The target is a TfoX N-terminal domain-containing protein from Pseudomonadota.

Target sequence: MTAGDSFAEFLCEQLAPLGRITLRRMFGKAGVFCDGLMLGMLADETLYFRVDEQNREAFAEAAAFPPLNYAKGDQLIDLAFWRAPDRLFDEPDELLAWARLALAAARRVAAKRKRSASTRRAGDD

Starting nanobody, numbered sequentially along its chain: EVQLVESGGGLVQPGGSLTLSCAASGFTVRDNDMAWYRQAPGKKRELVAGILYDGTLIYMDSVKGRFTISRDNAKNSVYLQMNSLRAEDTAVYYCATEQSYGNDYTGPDKYLWGQGTLVTVSS

A model of the two together, with the target as the first chain:
Amino acid sequence: MTAGDSFAEFLCEQLAPLGRITLRRMFGKAGVFCDGLMLGMLADETLYFRVDEQNREAFAEAAAFPPLNYAKGDQLIDLAFWRAPDRLFDEPDELLAWARLALAAARRVAAKRKRSASTRRAGDD
Amino acid sequence: EVQLVESGGGLVQPGGSLTLSCAASGFTVRDNDMAWYRQAPGKKRELVAGILYDGTLIYMDSVKGRFTISRDNAKNSVYLQMNSLRAEDTAVYYCATEQSYGNDYTGPDKYLWGQGTLVTVSS
């Protein structure tokens, strides 16, 4: 078992209370999904949580690190995926609390994408 | 059959800009994860930028703020806008989509690749 496999297995166990946790390979990284919604990304044993305007204050500690990516359009342009502090991996309840906020952000992204798809069916995007 | 065809490569001076295009056929770019990779001579092919099915953007650190990936669903195409080009950006650039086998995290990467387009950044 590689270190990467052990960390991924640990995360799935810790996040299991959220729902059905799956990992999906994405460009050499892994997307972290709960019930089909991507709440985070795993890159080189670093976990990143989805952040938006509604949850960013709760993620203030993560703002000390470079984000993984940029949000597109009218989402958080510079707040898309923020690094989970390493200390959370020793704090199961807090890790889960952060993950719930990231999942809420993932739900908002999915809802916005659904509305945008309906609008594009009626016109150009 | 599925295909990816890149275009837009060329010779550019440091600090210049290029737009790469990738036309897809046989599948819909809107519903798939799409990426640009690059490969310099003697080096491994590496991810440059990705756009996921849900619109999420991913960039390698060295291109953040300089490169922008986008897609045009009406043209079934993906683009890479490259600004502030540097000599280290010289490479063959490949458009790619992951051909997943059930989203197996532990399985090997499987990609459909285009033929590549050469970008040379030189005085």
């Amino acid at each position: 078992m590689t270190a990467g496999d052990s960390f991924a297995e640990f995360l799935c166990e810790q996040l299991a209370p959220l729902g059905r946790i799956t990992l999906r390979r994405m460009f050499g990284k892994a997307g972290v999904f709960c019930d089909g919604l991507m709440l985070g990304m795993l890159a080189d044993e670093t976990l990143y949580f989805r952040v938006d305007e509604q949850n960013r204050e709760a993620f203030a500690e993560a703002a000390a690190f470079p984000p993984l990516n940029y949000a597109k359009g009218d989402q958080l342009i510079d707040l898309a995926f923020w690094r989970a502090p390493d200390r959370l991996f020793d704090e199961p309840d807090e890790l889960l609390a952060w993950a719930r906020l990231a999942l809420a952000a993932a739900r908002r992204v999915a809802a916005k994408r659904k509305r945008s798809a309906s609008t594009r069916r009626a016109g150009d995007d | 059959e599925v295909q990816l065809v890149e275009s837009g490569g060329g010779l550019v001076q440091p600090g210049g800009s290029l737009t790469l295009s990738c036309a897809a056929s046989g599948f819909t770019v809107r519903d798939n994860d799409m990426a640009w990779y690059r490969q310099a001579p003697g080096k491994k092919r590496e991810l440059v930028a990705g756009i996921l099915y849900d619109g999420t953007l991913i960039y390698m650190d060295s291109v953040k703020g300089r490169f922008t990936i986008s897609r045009d669903n009406a043209k079934n195409s993906v683009y890479l806008q490259m600004n502030s080009l540097r000599a280290e950006d010289t490479a063959v650039y490949y458009c790619a989509t992951e051909q997943s086998y059930g989203n197996d995290y532990t399985g090997p990467d499987k990609y459909l690749w285009g033929q590549g387009t050469l970008v040379t950044v030189s005085s």

All structures and changes in binding described here are computed rather than measured.

The first round tests Gly102Pro in CDR3, after which the binder is predicted to gain affinity over the starting design. Glycine has no steady partner, and proline only brushes target Thr22, Leu23 and Arg24. Next door, however, binder Asn103 gains hydrogen bonds to the backbone of target Leu23, while binder Glu98 settles against target Phe27. Proline restricts backbone motion, so it may hold the loop in a shape that pairs with the target strand. This variant becomes the current lead.

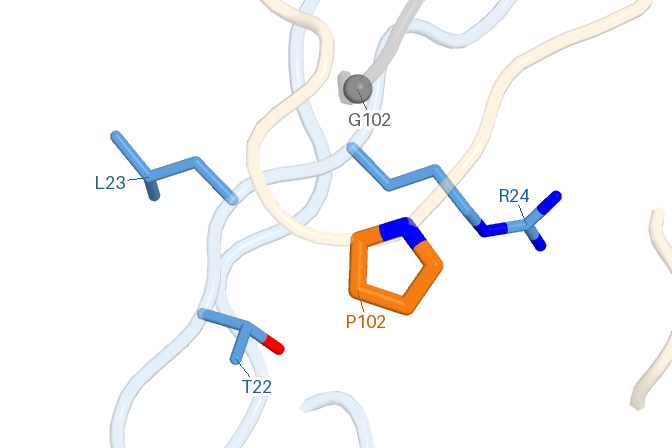
Gly102Pro with the old binder laid onto the new pose, showing the old residue in gray, the new in orange, and target Thr22, Leu23 and Arg24 in blue. In every panel, a dashed line is a polar contact in that particular model; some don't hold up in repeat predictions, and the text doesn't count them.

In round two, Thr56Arg in CDR2 is modelled as a strongly affinity-reducing change. Threonine lightly touches target Met38, Arg50 and Leu79, whereas the arginine variant cannot be placed reliably on the target. A long, positive side chain probably fits poorly beside target Arg50. The current lead stands.

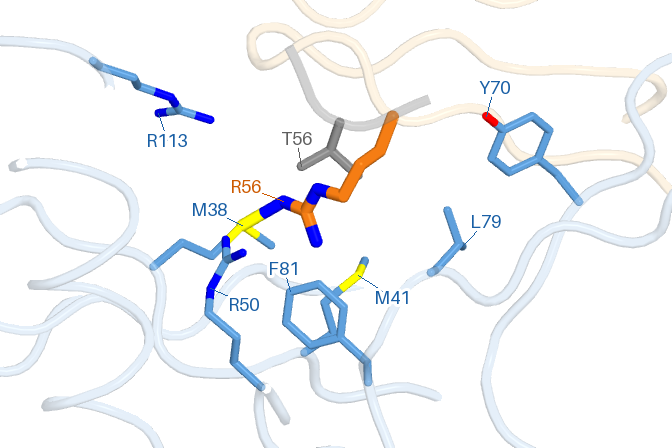
Thr56Arg among target Met38, Arg50, Leu79 and Phe81.

Introducing Ile58Leu into CDR2 in round three greatly raises predicted affinity. Isoleucine makes no lasting contact, and leucine merely grazes target Lys29 and Asn69. Over in CDR3, binder Asp104 gains hydrogen bonds to the backbone of target Leu23 and Arg25. Moving the side-chain branch outward may let the binder seat better, although the local contacts hardly explain so large a gain. Leu58 joins Pro102 in the current lead.

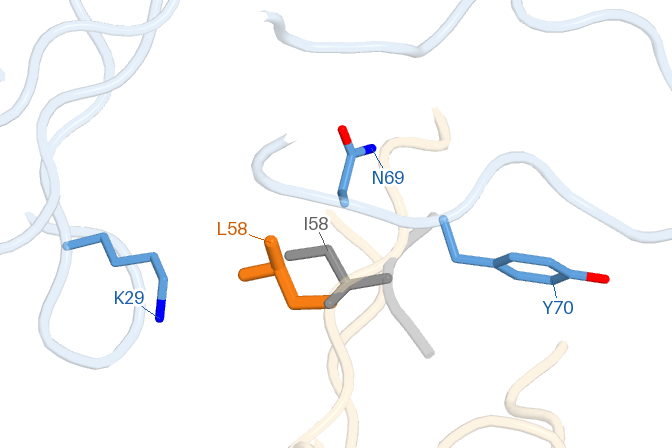
Ile58Leu beside target Lys29, Asn69 and Tyr70.

In round four, Thr56Gly is expected to be highly detrimental to binding relative to the current lead. Threonine now rests against target Phe81, while glycine only skims that ring and target Leu79. Binder Leu52 changes packing partners, and binder Asp104 loses backbone hydrogen bonds to the target. Removing the side chain likely costs packing and loosens CDR2, and threonine stays.

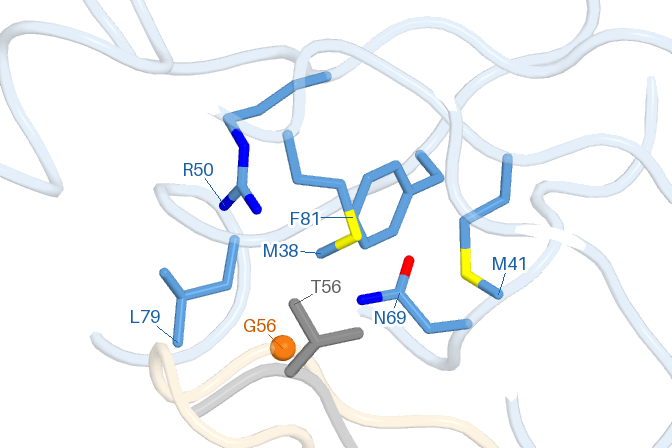
Thr56Gly with target Met38, Arg50, Leu79 and Phe81.

Round five combines Tyr53Trp and Thr56Gln in CDR2 with Glu98Val in CDR3, which in silico should lower affinity sharply. In the current lead, Tyr53 lies against target Met26 and Phe33, and Thr56 against target Phe81. Binder Glu98 forms a salt bridge with target Arg25 and a hydrogen bond to the backbone of target Phe27. The variant has no dependable binding geometry. Valine cannot supply glutamate's polar interactions, and the larger CDR2 residues may crowd the interface, but no replacement can be blamed individually. None is kept.

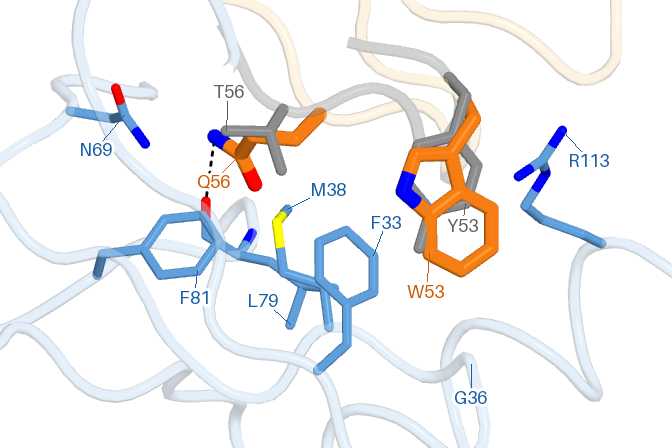
Tyr53Trp and Thr56Gln with target Phe33, Met38, Phe81 and Arg113.

In round six, the Asn103Ile variant's affinity is estimated to be lower than that of the current lead. This CDR3 asparagine sits against target Thr22 and hydrogen-bonds to the backbone of target Leu23. Isoleucine holds no steady contact, and neighbouring binder Asp104 also loses hydrogen bonds to that strand. A branched, nonpolar side chain seems unsuited to this polar pairing, so Asn103 remains.

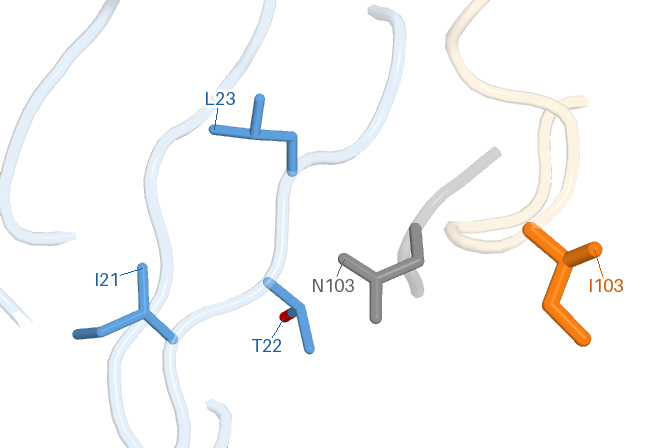
Asn103Ile alongside target Ile21, Thr22 and Leu23.

After Asn103Ser in round seven, the binder is predicted to lose affinity relative to the current lead. Serine likewise gives up the contacts with target Thr22 and Leu23, and binder Asp104 again loses backbone bonds. Polarity alone is apparently insufficient: the reach and geometry of asparagine's amide may be what secures the loop. The current lead is unchanged.

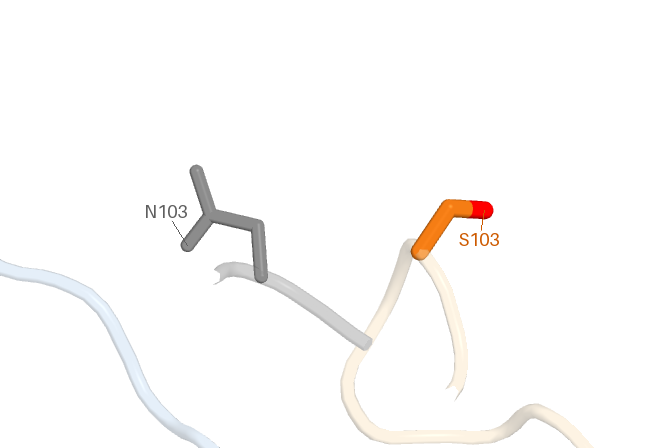
Asn103Ser, with the old binder laid onto the new pose.

In round eight, the CDR3 combination of Tyr105Phe, Asp109Gly and Tyr111Phe is computed to be affinity-enhancing. Binder Phe105 preserves the packing against target Ala8 and Leu23 and the backbone hydrogen bond to target Arg25, while binder Phe111 still meets target Phe27. These contacts evidently need no tyrosine hydroxyl. Binder Gly109 gives up a salt bridge to target Arg25, and binder Asp104 loses its hydrogen bonds to the strand. The contacts therefore do not explain the gain, and no single replacement can be credited. All three enter the current lead.

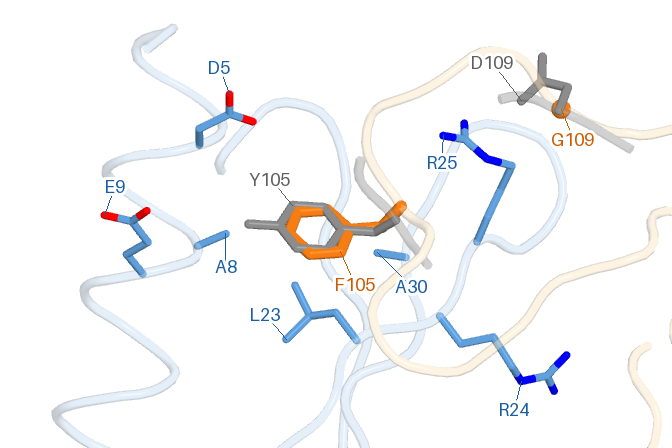
Tyr105Phe and Asp109Gly with target Ala8, Leu23 and Arg25.

Introducing Asp33Phe into CDR1 in round nine greatly lowers predicted affinity. Aspartate forms a salt bridge with target Arg24 and touches target Phe27; with phenylalanine, no convincing complex emerges. Although an aromatic neighbour is available, the ring removes the charge pairing and may be too bulky. Asp33 is retained.

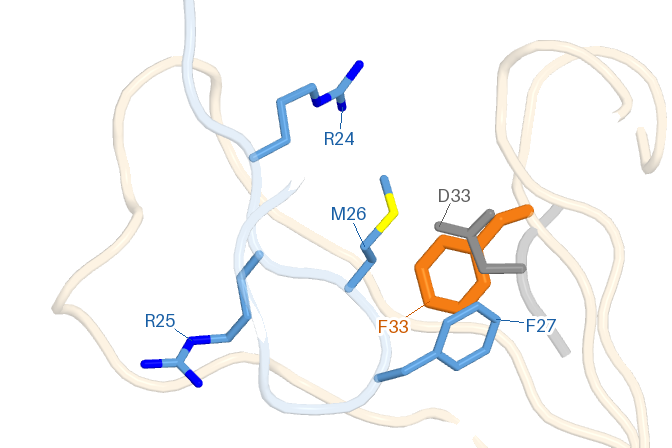
Asp33Phe facing target Arg24, Arg25, Met26 and Phe27.

In round ten, Asp54Ser in CDR2 is expected to be very detrimental to binding. Aspartate makes a salt bridge with target Arg50, and the serine variant's placement is uncertain. A short, neutral hydroxyl side chain is probably a poor substitute for a carboxylate opposite arginine. The replacement is dropped.

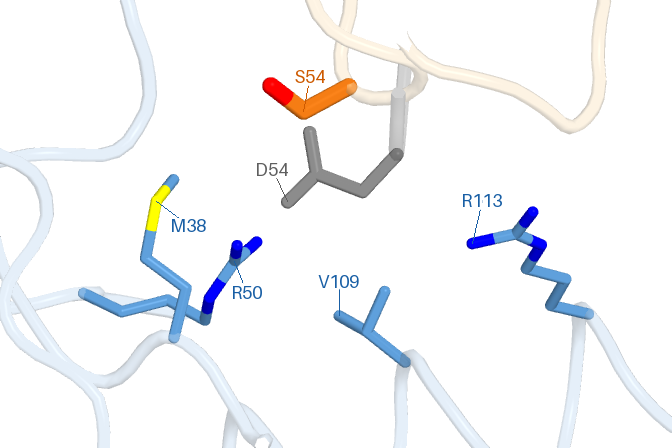
Asp54Ser near target Met38, Arg50, Val109 and Arg113.

Round eleven tests Thr56Met, which in silico should lower affinity. Methionine keeps threonine's contact with target Phe81 and reaches target Asn69, but binder Leu52 loses its packing against target Met41. The predicted penalty is milder than those of arginine and glycine in earlier leads, suggesting that this site favors an uncharged side chain that packs yet stays compact. Thr56 remains.

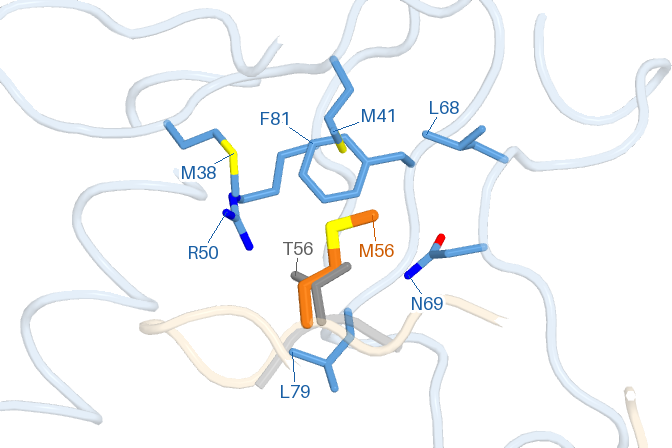
Thr56Met with target Met41, Asn69 and Phe81.

Round twelve joins Asp33Gln and Ala35Val in CDR1 with Tyr53Gln in CDR2, and the variant's affinity is estimated to be far below that of the current lead. Binder Gln33 touches target Met26 and Phe27 but lacks the salt bridge to target Arg24. Binder Val35 still meets target Phe27, though framework Tyr37 no longer does. Binder Gln53 keeps the backbone hydrogen bond to target Arg113 while losing the ring's packing against target Met26 and Phe33. Any of these losses could contribute, and the set is discarded.

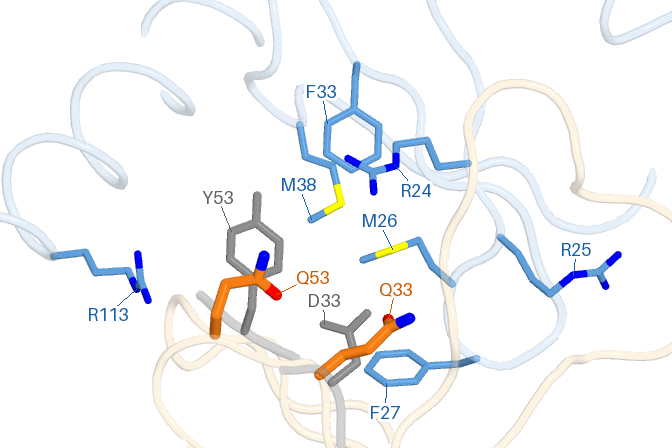
Tyr53Gln and Asp33Gln with target Arg24, Met26, Phe27, Phe33 and Arg113.

After Ala35Phe in round thirteen, the binder is predicted to show a large loss in affinity. Alanine's methyl group lies against target Phe27, which binder Tyr37, Leu47 and Phe111 also surround. The variant yields no trustworthy arrangement on the target, plausibly because the added ring fills the space that the target's own ring needs. Ala35 stays.

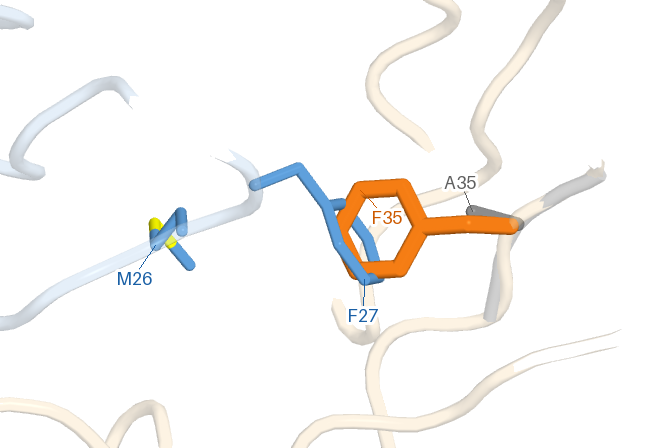
Ala35Phe laid onto the earlier design's pose, beside target Met26 and Phe27.

In round fourteen, Tyr53Ser in CDR2 together with Phe105Tyr and Gly107Thr in CDR3 is modelled as affinity-reducing. Binder Tyr105 adds packing against target Arg24, Arg25 and Ala30. However, binder Ser53 no longer packs against target Met26 and Phe33, and binder Thr107 loses glycine's backbone hydrogen bond to target Arg25. The losses may outweigh the added packing, though the individual effects cannot be separated. The current lead stands.

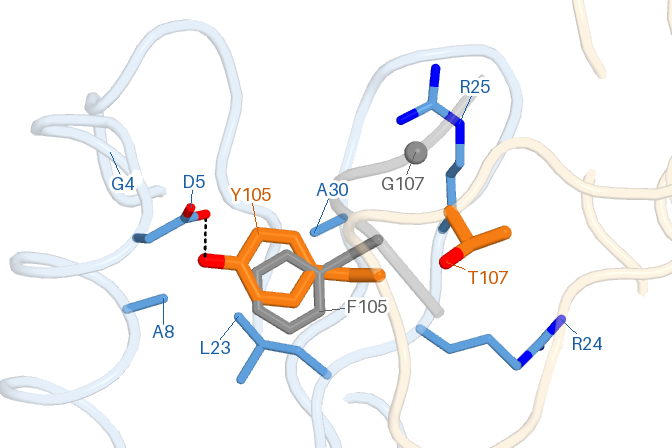
Phe105Tyr and Gly107Thr with target Ala8, Leu23, Arg24, Arg25 and Ala30.

Introducing Asp54His in round fifteen steeply lowers computed affinity. Histidine leans on target Met38 in place of the salt bridge to target Arg50. In CDR1, Arg30 also loses its backbone hydrogen bond to target Arg113, and Asp31 its salt bridge to the same residue. As with serine, the likely cause is the missing negative charge, and Asp54 is kept.

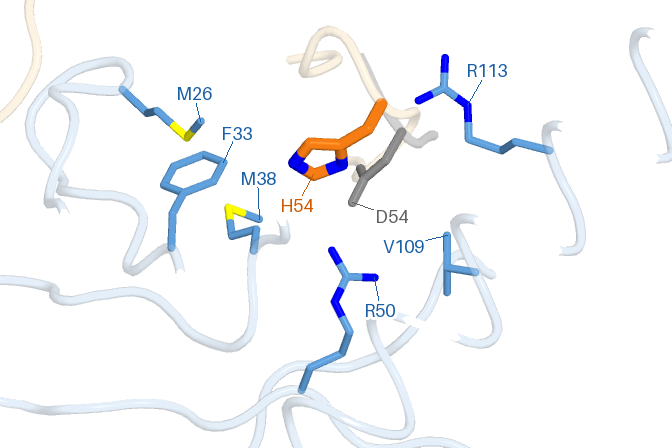
Asp54His among target Met38, Arg50 and Arg113.

The best design of the series is the lead from round eight, carrying Ile58Leu, Gly102Pro, Tyr105Phe, Asp109Gly and Tyr111Phe. Its interface is modelled with confidence, and it is predicted to bind far better than the start.

Final sequence: EVQLVESGGGLVQPGGSLTLSCAASGFTVRDNDMAWYRQAPGKKRELVAGILYDGTLLYMDSVKGRFTISRDNAKNSVYLQMNSLRAEDTAVYYCATEQSYPNDFTGPGKFLWGQGTLVTVSS

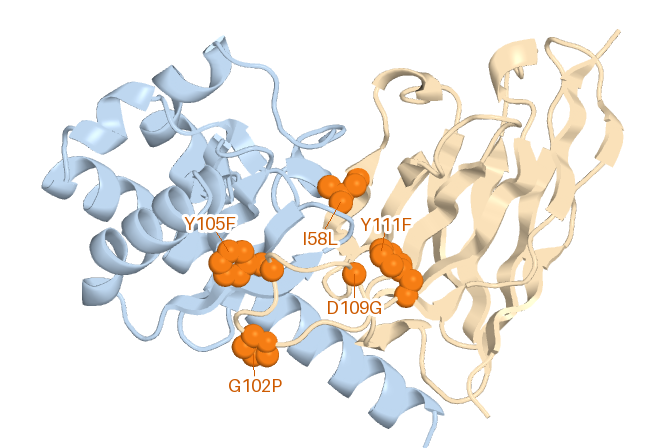
The whole final complex, with the target in pale blue, the binder in pale orange and side chains that differ from the start as orange spheres.

Against this target, the predictions favor a binder that encloses target Phe27 and meets the target's arginines with acidic side chains. The enclosure uses a small Ala35 together with binder Tyr37, Leu47, Leu52 and Phe111. Binder Asp31, Asp33, Asp54 and Glu98 pair with target Arg113, Arg24, Arg50 and Arg25, respectively, with the clearest evidence for Asp33 and Asp54.

In CDR2, the predictions favor compact threonine at 56, leucine at 58 and probably tyrosine at 53, which is varied only in combinations. In CDR3, they favor Pro102 and Asn103 along the target strand, with weaker support for an aromatic ring at 105 and glycine at 107. They disfavor removing the charge at binder positions 33 or 54, placing a bulky ring at 35, lengthening or deleting the side chain at 56, and giving up the amide at 103.